A serine sits at the start of a helix in this acyl carrier protein from an unclassified Nocardia. In this protein family, it is where the phosphopantetheine arm attaches. Beside it lies a small hydrophobic patch ringed by acidic side chains, and that is where our 94-residue minibinder is modelled to sit. Nobody has measured binding here: every structure and effect below is a computed prediction.

The target: MTTSFDIDTLREILLECAGELEGIEQIDNIADTEFDDLGYDSIALLETAARVEQRFGIKISDDAFDELTTPRAFVEYVVAELVPAEELLSGTVSA

The starting binder: SPSAAGAGSRRRRRRRRRFRRLLFRLLRLTLRVLGRQYADEPGGPARTRSIARRIDDAVVRGDERAARRILRRYVRDPRHLREALRLLEAAMAV

Structure prediction before any mutation:
Amino acid sequence: MTTSFDIDTLREILLECAGELEGIEQIDNIADTEFDDLGYDSIALLETAARVEQRFGIKISDDAFDELTTPRAFVEYVVAELVPAEELLSGTVSA
Amino acid sequence: SPSAAGAGSRRRRRRRRRFRRLLFRLLRLTLRVLGRQYADEPGGPARTRSIARRIDDAVVRGDERAARRILRRYVRDPRHLREALRLLEAAMAV
Repeated sequence: MTTSFDIDTLREILLECAGELEGIEQIDNIADTEFDDLGYDSIALLETAARVEQRFGIKISDDAFDELTTPRAFVEYVVAELVPAEELLSGTVSA
Repeated sequence: SPSAAGAGSRRRRRRRRRFRRLLFRLLRLTLRVLGRQYADEPGGPARTRSIARRIDDAVVRGDERAARRILRRYVRDPRHLREALRLLEAAMAV
């Protein structure tokens, strides 16, 4: 099973939780701009993280979340948490 | 040598990041605790978000007394309340 997560996936979930933010279209490099500087509401960002955990079956610890300050950092973390199919040894059904 | 202006800018960025980390830990704890507290109530998720937003607003405007009052009013479990108050105090001290 291959599950993908990228910046567009995160953008869609952010839109669901925070709606469209004014002026975000004017930002050249959204991926590397801190969420604080993008203007995201703290509660909306936390709801976004919870939605990602639920939808993709991952856990984002408080320590991990401390480092997710930009969309790129968030996406990279989620991608790393998703188990690649080859690491599962091609459909391993038991430990 | 780094200029005094450059050193001040890096220090302000570190304080802002530490404040954000502590605030988010406070809000994540609050959302989890209140989410469980109100899980059986109609409208529980909206109530949980509303209380968390009021705490967020109070902290962002520097009103520690208001944030403390809200936490004491709504967080029922003494262990969770103590943890939330510690996070609040740490965030306000940044």

The binder's first helix lays F24, L27 and L31 across the patch formed by target I43, L46 and F65, with F24 also touching the serine, target S42. Arginines meet the acidic rim. Binder R20 pairs with target D36, R21 with target E67, R25 with target D63 and D66, and R28 with target E53 and D62. From the second helix, R49 and R53 reach target E47 and D41. Each mutant is compared with the parent, meaning the best design so far.

The first mutant is R25L/R49K, and its predicted effect is negative. Lysine keeps the salt bridge to target E47 and adds contact with target I43. Leucine at 25 still rests against target D62 but cannot pair with target D63 and D66, so that lost charge is the likelier cost.

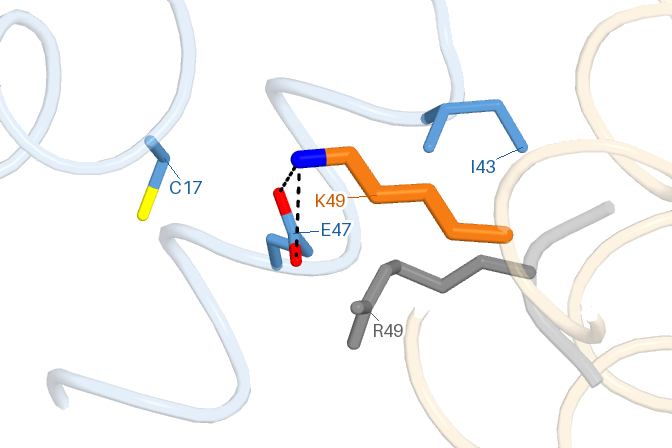
Binder substitution R49K, with the old side chain in gray, the new one in orange, and target C17, I43 and E47 in blue. These views use one predicted model apiece and draw its polar contacts as dashes; the text goes by what most predictions agree on, which may be fewer bonds.

R21E/D56N also has a negative predicted effect. Binder R21 had a salt bridge to target E67, whereas glutamate puts a negative charge near target D62 and D63. Position 56 only grazes the target before and after. Repulsion is a plausible explanation, though the substitutions are not tested apart.

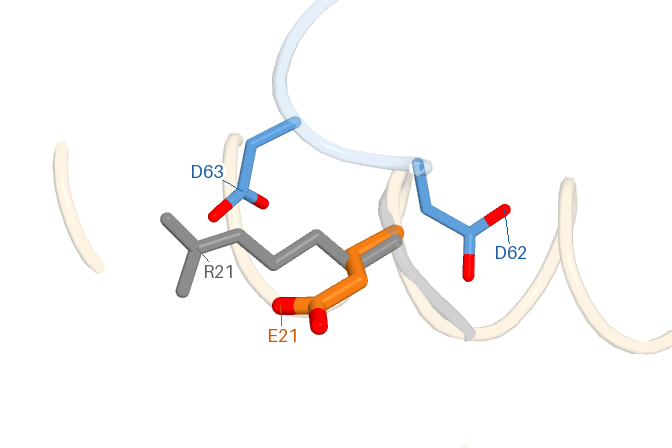
R21E near target D62 and D63, with the old binder laid onto the new pose.

For L27Q/R53W, the predicted effect is strongly negative. Both new side chains still touch target I43, but glutamine loses target L46 and tryptophan gives up the salt bridge to target D41. A new hydrogen bond from binder D56 to target S42 apparently cannot make up for losses on both patch and rim.

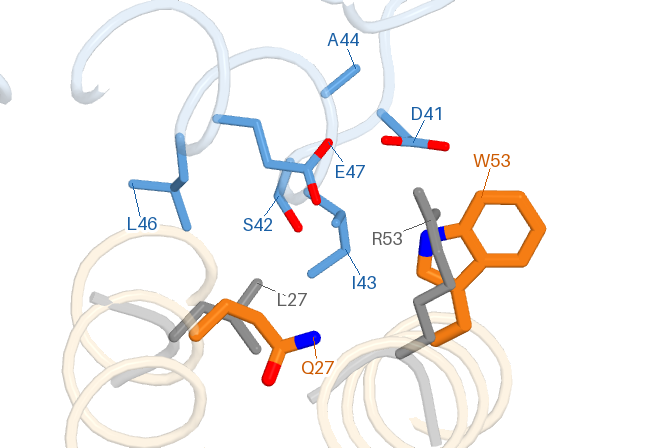
L27Q/R53W with target D41, S42, I43 and L46.

Next comes R17Y/L31Q, with a negative predicted effect. Binder R17 had no steady partner, and tyrosine merely brushes target E34. Glutamine at 31 stays against target L46, while binder R21 gains a salt bridge to target D66. The contacts show no clear loss, but a polar amide may be a poor neighbour for the target's leucine.

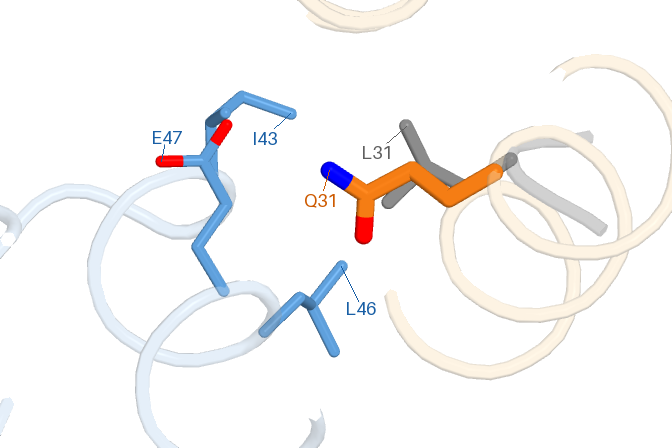
L31Q beside target I43, L46 and E47.

The prediction for R20W/F24S is strongly negative. In the parent, R20 pairs with target D36 and F24 covers target S42, L46 and F65. The mutant cannot be placed reliably, so its contacts are unknown. A small polar serine would probably leave the patch uncovered, and tryptophan cannot replace a salt bridge.

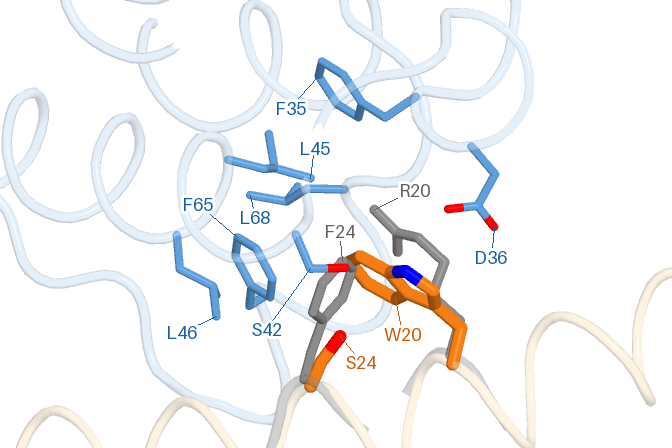
R20W/F24S laid onto the parent's pose, with target D36, S42, L46 and F65.

F24A/R28N likewise has a large negative predicted effect, and no trustworthy arrangement of the complex emerges. Along with the ring at 24, it removes an arginine that lies against target L46, pairs with target E53 and D62, and hydrogen bonds to the target backbone at I60 and S61. Both replacements seem too short for these jobs.

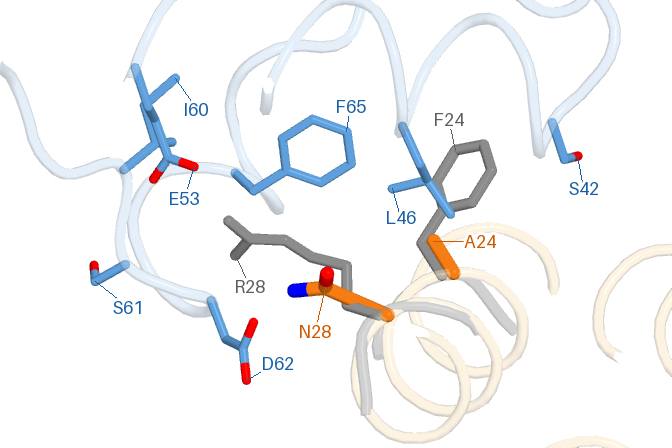
F24A/R28N laid onto the parent's pose, with target L46, E53, D62 and F65.

With Y38F/R49K, the predicted effect is positive, and this mutant becomes the parent. Lysine again keeps target E47 and adds target I43, while binder R21 gains a salt bridge to target D66. Position 38 makes no steady target contact as either residue, so the contacts do not settle which substitution helps. Since R49K is acceptable here, suspicion for the first mutant falls further on R25L.

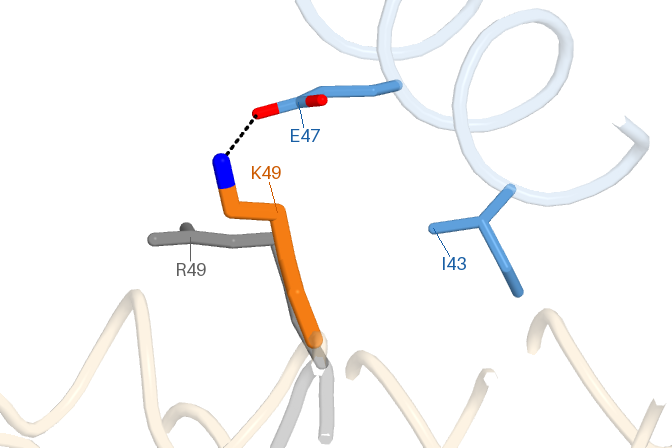
R49K against target I43 and E47.

R28Y/K49N comes out strongly negative in the prediction, which finds no dependable placement for the binder. The parent's R28 pairs with target E53 and D62, and its K49 with target E47. Making both neutral presumably loosens separate parts of the acidic rim at once.

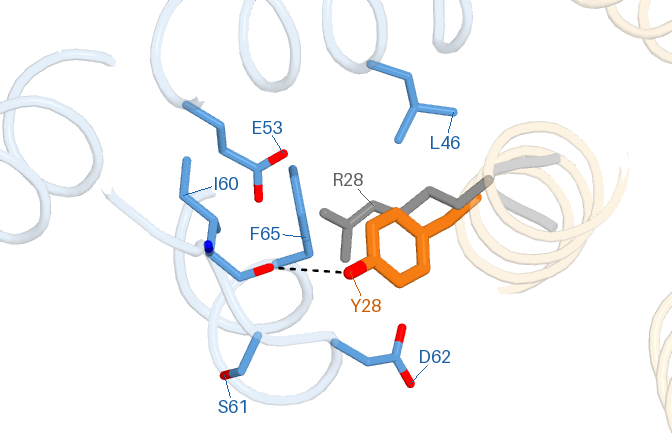
R28Y with target L46, E53, D62 and F65.

Combining that tyrosine with a different substitution, in F24I/R28Y, gives another large negative predicted effect. The binder's position is again uncertain, this time with K49 intact. R28Y is the shared suspect, although branched isoleucine may also fail to reach across target S42, L45, L46 and F65 as phenylalanine does.

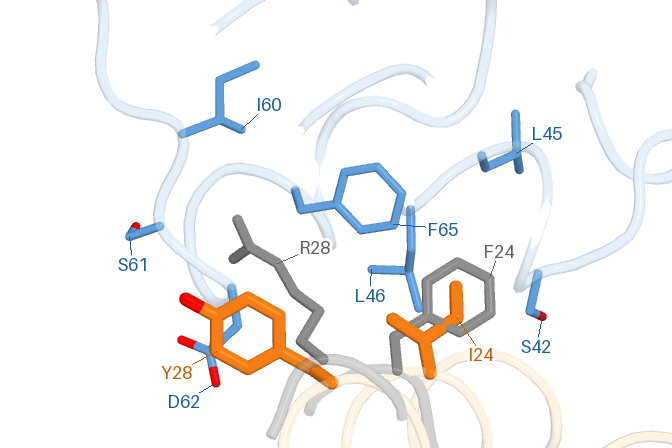
F24I/R28Y with target S42, L45, L46, D62 and F65.

The predicted effect of F24M/D56R is positive, and both substitutions are carried forward. Methionine, flexible and hydrophobic, keeps target S42, L46 and F65 while letting go of target L45. Binder D56 hardly reached target S42, but arginine hydrogen bonds to it and forms a salt bridge with target D41. Binder R20 also regains target D36. The charge reversal at 56 looks like the main gain, though no mutant isolates it.

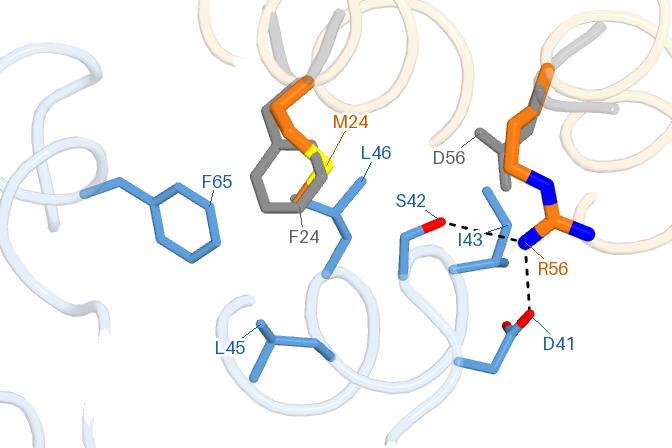
F24M/D56R with target D41, S42, L46 and F65.

R25E/R28Y has a strongly negative predicted effect. There is no reliable complex to inspect, but the parent suggests why: its R25 pairs with target D63 and D66, and its R28 with target E53 and D62. The mutant removes both positive charges and brings an acid toward that acidic stretch.

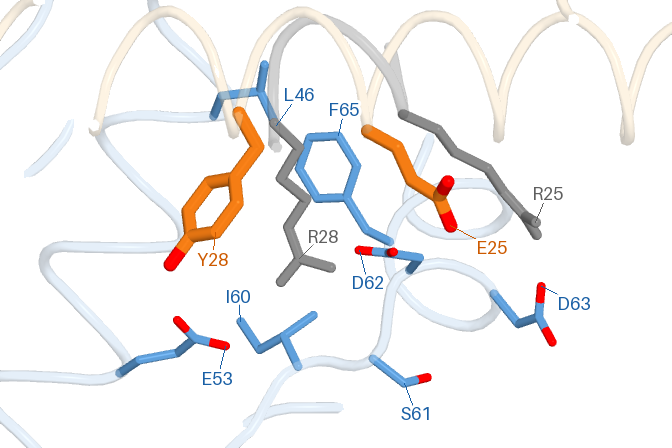
R25E/R28Y with target E53, D62 and D63.

For R20W/R28T, too, the prediction is sharply negative, and the binding arrangement is left unresolved. Tryptophan cannot keep the salt bridge to target D36. Threonine has neither the charge nor the length that lets binder R28 join the target's acids and backbone, which probably accounts for some of the drop.

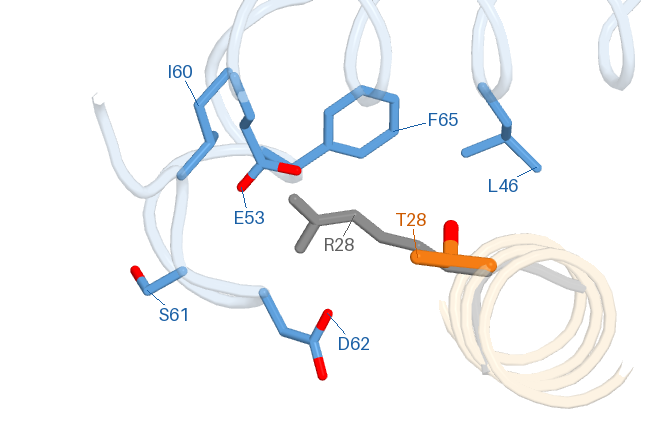
R28T laid onto the parent's pose, with target E53, I60, S61 and D62.

R21L/G35R yields a positive predicted effect and becomes the new parent. Binder R21 was resting against target D66 without a salt bridge, and leucine rests against target D62 instead. Glycine at 35 had no steady contact, whereas arginine pairs with target E47, plausibly a useful new hold on the rim.

The surroundings adjust as well. Binder R20 switches from target D36 to D66, binder L31 adds target E47, and binder K49 hydrogen bonds to the backbone of target C17. Meanwhile, binder M24 loses target S42 and binder R25 loses target D63. With so much moving, the credit belongs to the pair.

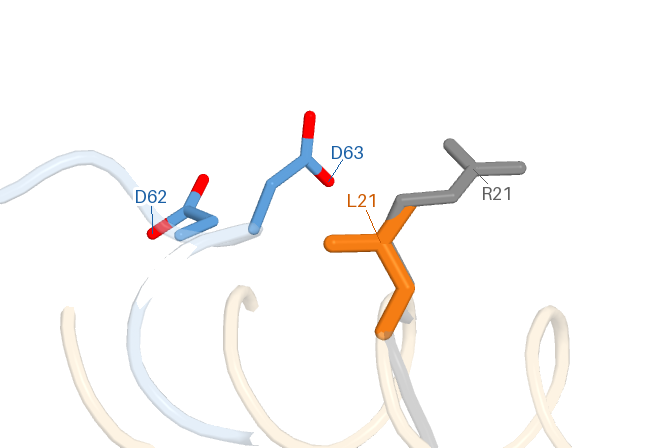
R21L near target D62 and D63, with the old binder laid onto the new pose.

A large negative predicted effect follows from R28I/L31M. Methionine at 31 keeps leucine's partners, target I43, L46 and E47. Isoleucine at 28 still touches target L46 and F65, but loses the salt bridges to target E53 and D62 and the hydrogen bond to the backbone of target I60. Binder R32 steps in at target I60 and D62, while binder R20 loses target D66. Hydrophobic contact alone seems insufficient at 28, even with a neighbour's help.

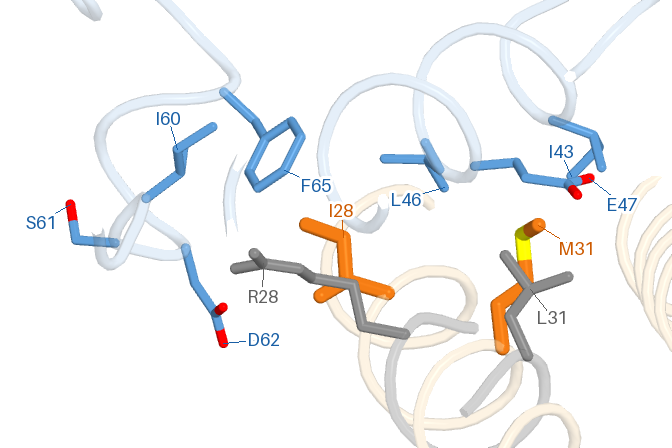
R28I/L31M with target I43, L46, I60, D62 and F65.

R28W/K49I is strongly negative in its predicted effect. Tryptophan spreads over target L46, A49, A50, E53, I60, D62 and F65, and even keeps the hydrogen bond to target I60. Yet the salt bridges from 28 vanish and the binder shifts. Isoleucine at 49 retains target I43 and E47 but loses the hydrogen bond to target C17. Broader contact apparently does not repay the lost polar interactions.

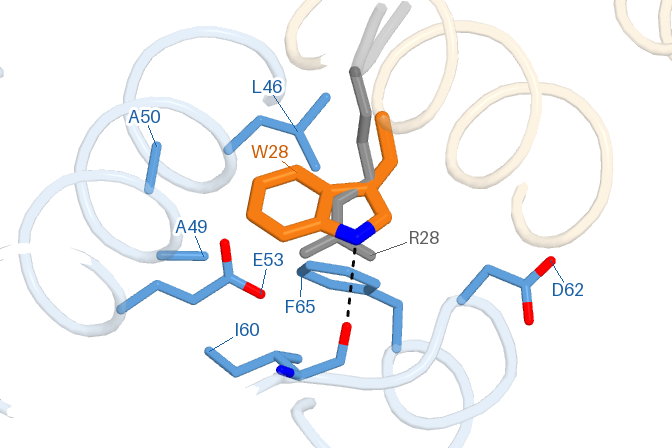
R28W among target L46, A49, A50, E53, I60, D62 and F65.

For R17E/R28K, the predicted effect is again large and negative. Lysine keeps target L46 and the salt bridge to target D62, but misses target E53, I60 and F65. Arginine's broad guanidinium group can engage several partners at once, which lysine's amine may be unable to match. That is only part of the story, however. Binder R17 pairs with target D66 in this parent, and glutamate loses that link. Binder M24 also slips off target L46, and binder R56 loses its hydrogen bond to target S42.

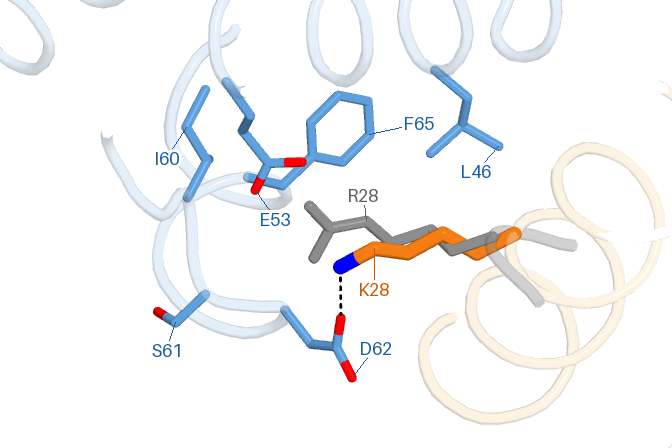
R28K with target L46, E53, I60, D62 and F65.

R17Y/M24H produces a strongly negative predicted effect. Tyrosine trades the salt bridge to target D66 for a hydrogen bond to target D63. Histidine keeps target F65 but loses target L46, and binder R28 loses its own contact with target F65. A more polar residue on the patch and a missing charge on the rim could each contribute.

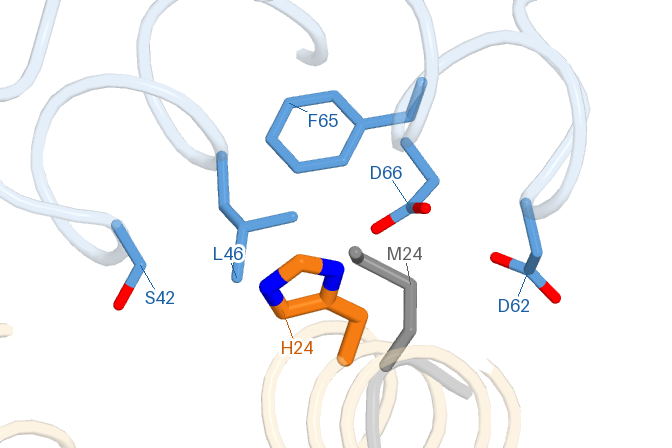
M24H with target S42, L46, D62, F65 and D66.

The best design overall is therefore the parent carrying R21L/F24M/G35R/Y38F/R49K/D56R. Relative to the start, the predicted effect is strongly positive, and the interface is modelled with confidence.

Its sequence: SPSAAGAGSRRRRRRRRRFRLLLMRLLRLTLRVLRRQFADEPGGPARTKSIARRIRDAVVRGDERAARRILRRYVRDPRHLREALRLLEAAMAV

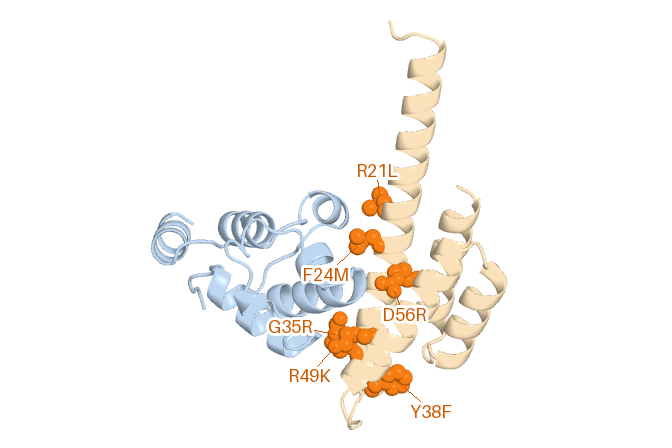
The final complex, with the target in pale blue, the binder in pale orange, and side chains that differ from the start as orange spheres.

What does this target want from a binder? The predictions favor a hydrophobic centre with long, positively charged side chains around it. In the centre, binder M24, L27 and L31 cover target I43, L46 and F65. Methionine or phenylalanine serves at 24, while every mutant that puts a small or polar residue at one of these positions fares worse.

Beside that centre, the predictions favor arginine at binder 28, where it lies on the patch, pairs with target E53 and D62, and hydrogen bonds to the backbone of target I60. Every mutant replacing it fares far worse, whether with something small, hydrophobic, aromatic or even lysine. Each carries a second substitution, but the pattern is consistent.

On the rim, the favored design sets R53 and R56 against target D41, with R56 also reaching target S42. It places R35 and K49 by target E47, R25 by target D62, and R17 and R20 by target D66. Not every rim position needs a charge, as leucine at binder 21 shows. What the predictions disfavor is placing acids opposite the target's acidic stretch from D62 to D66, making the centre polar, or giving up well-placed salt bridges for extra bulk.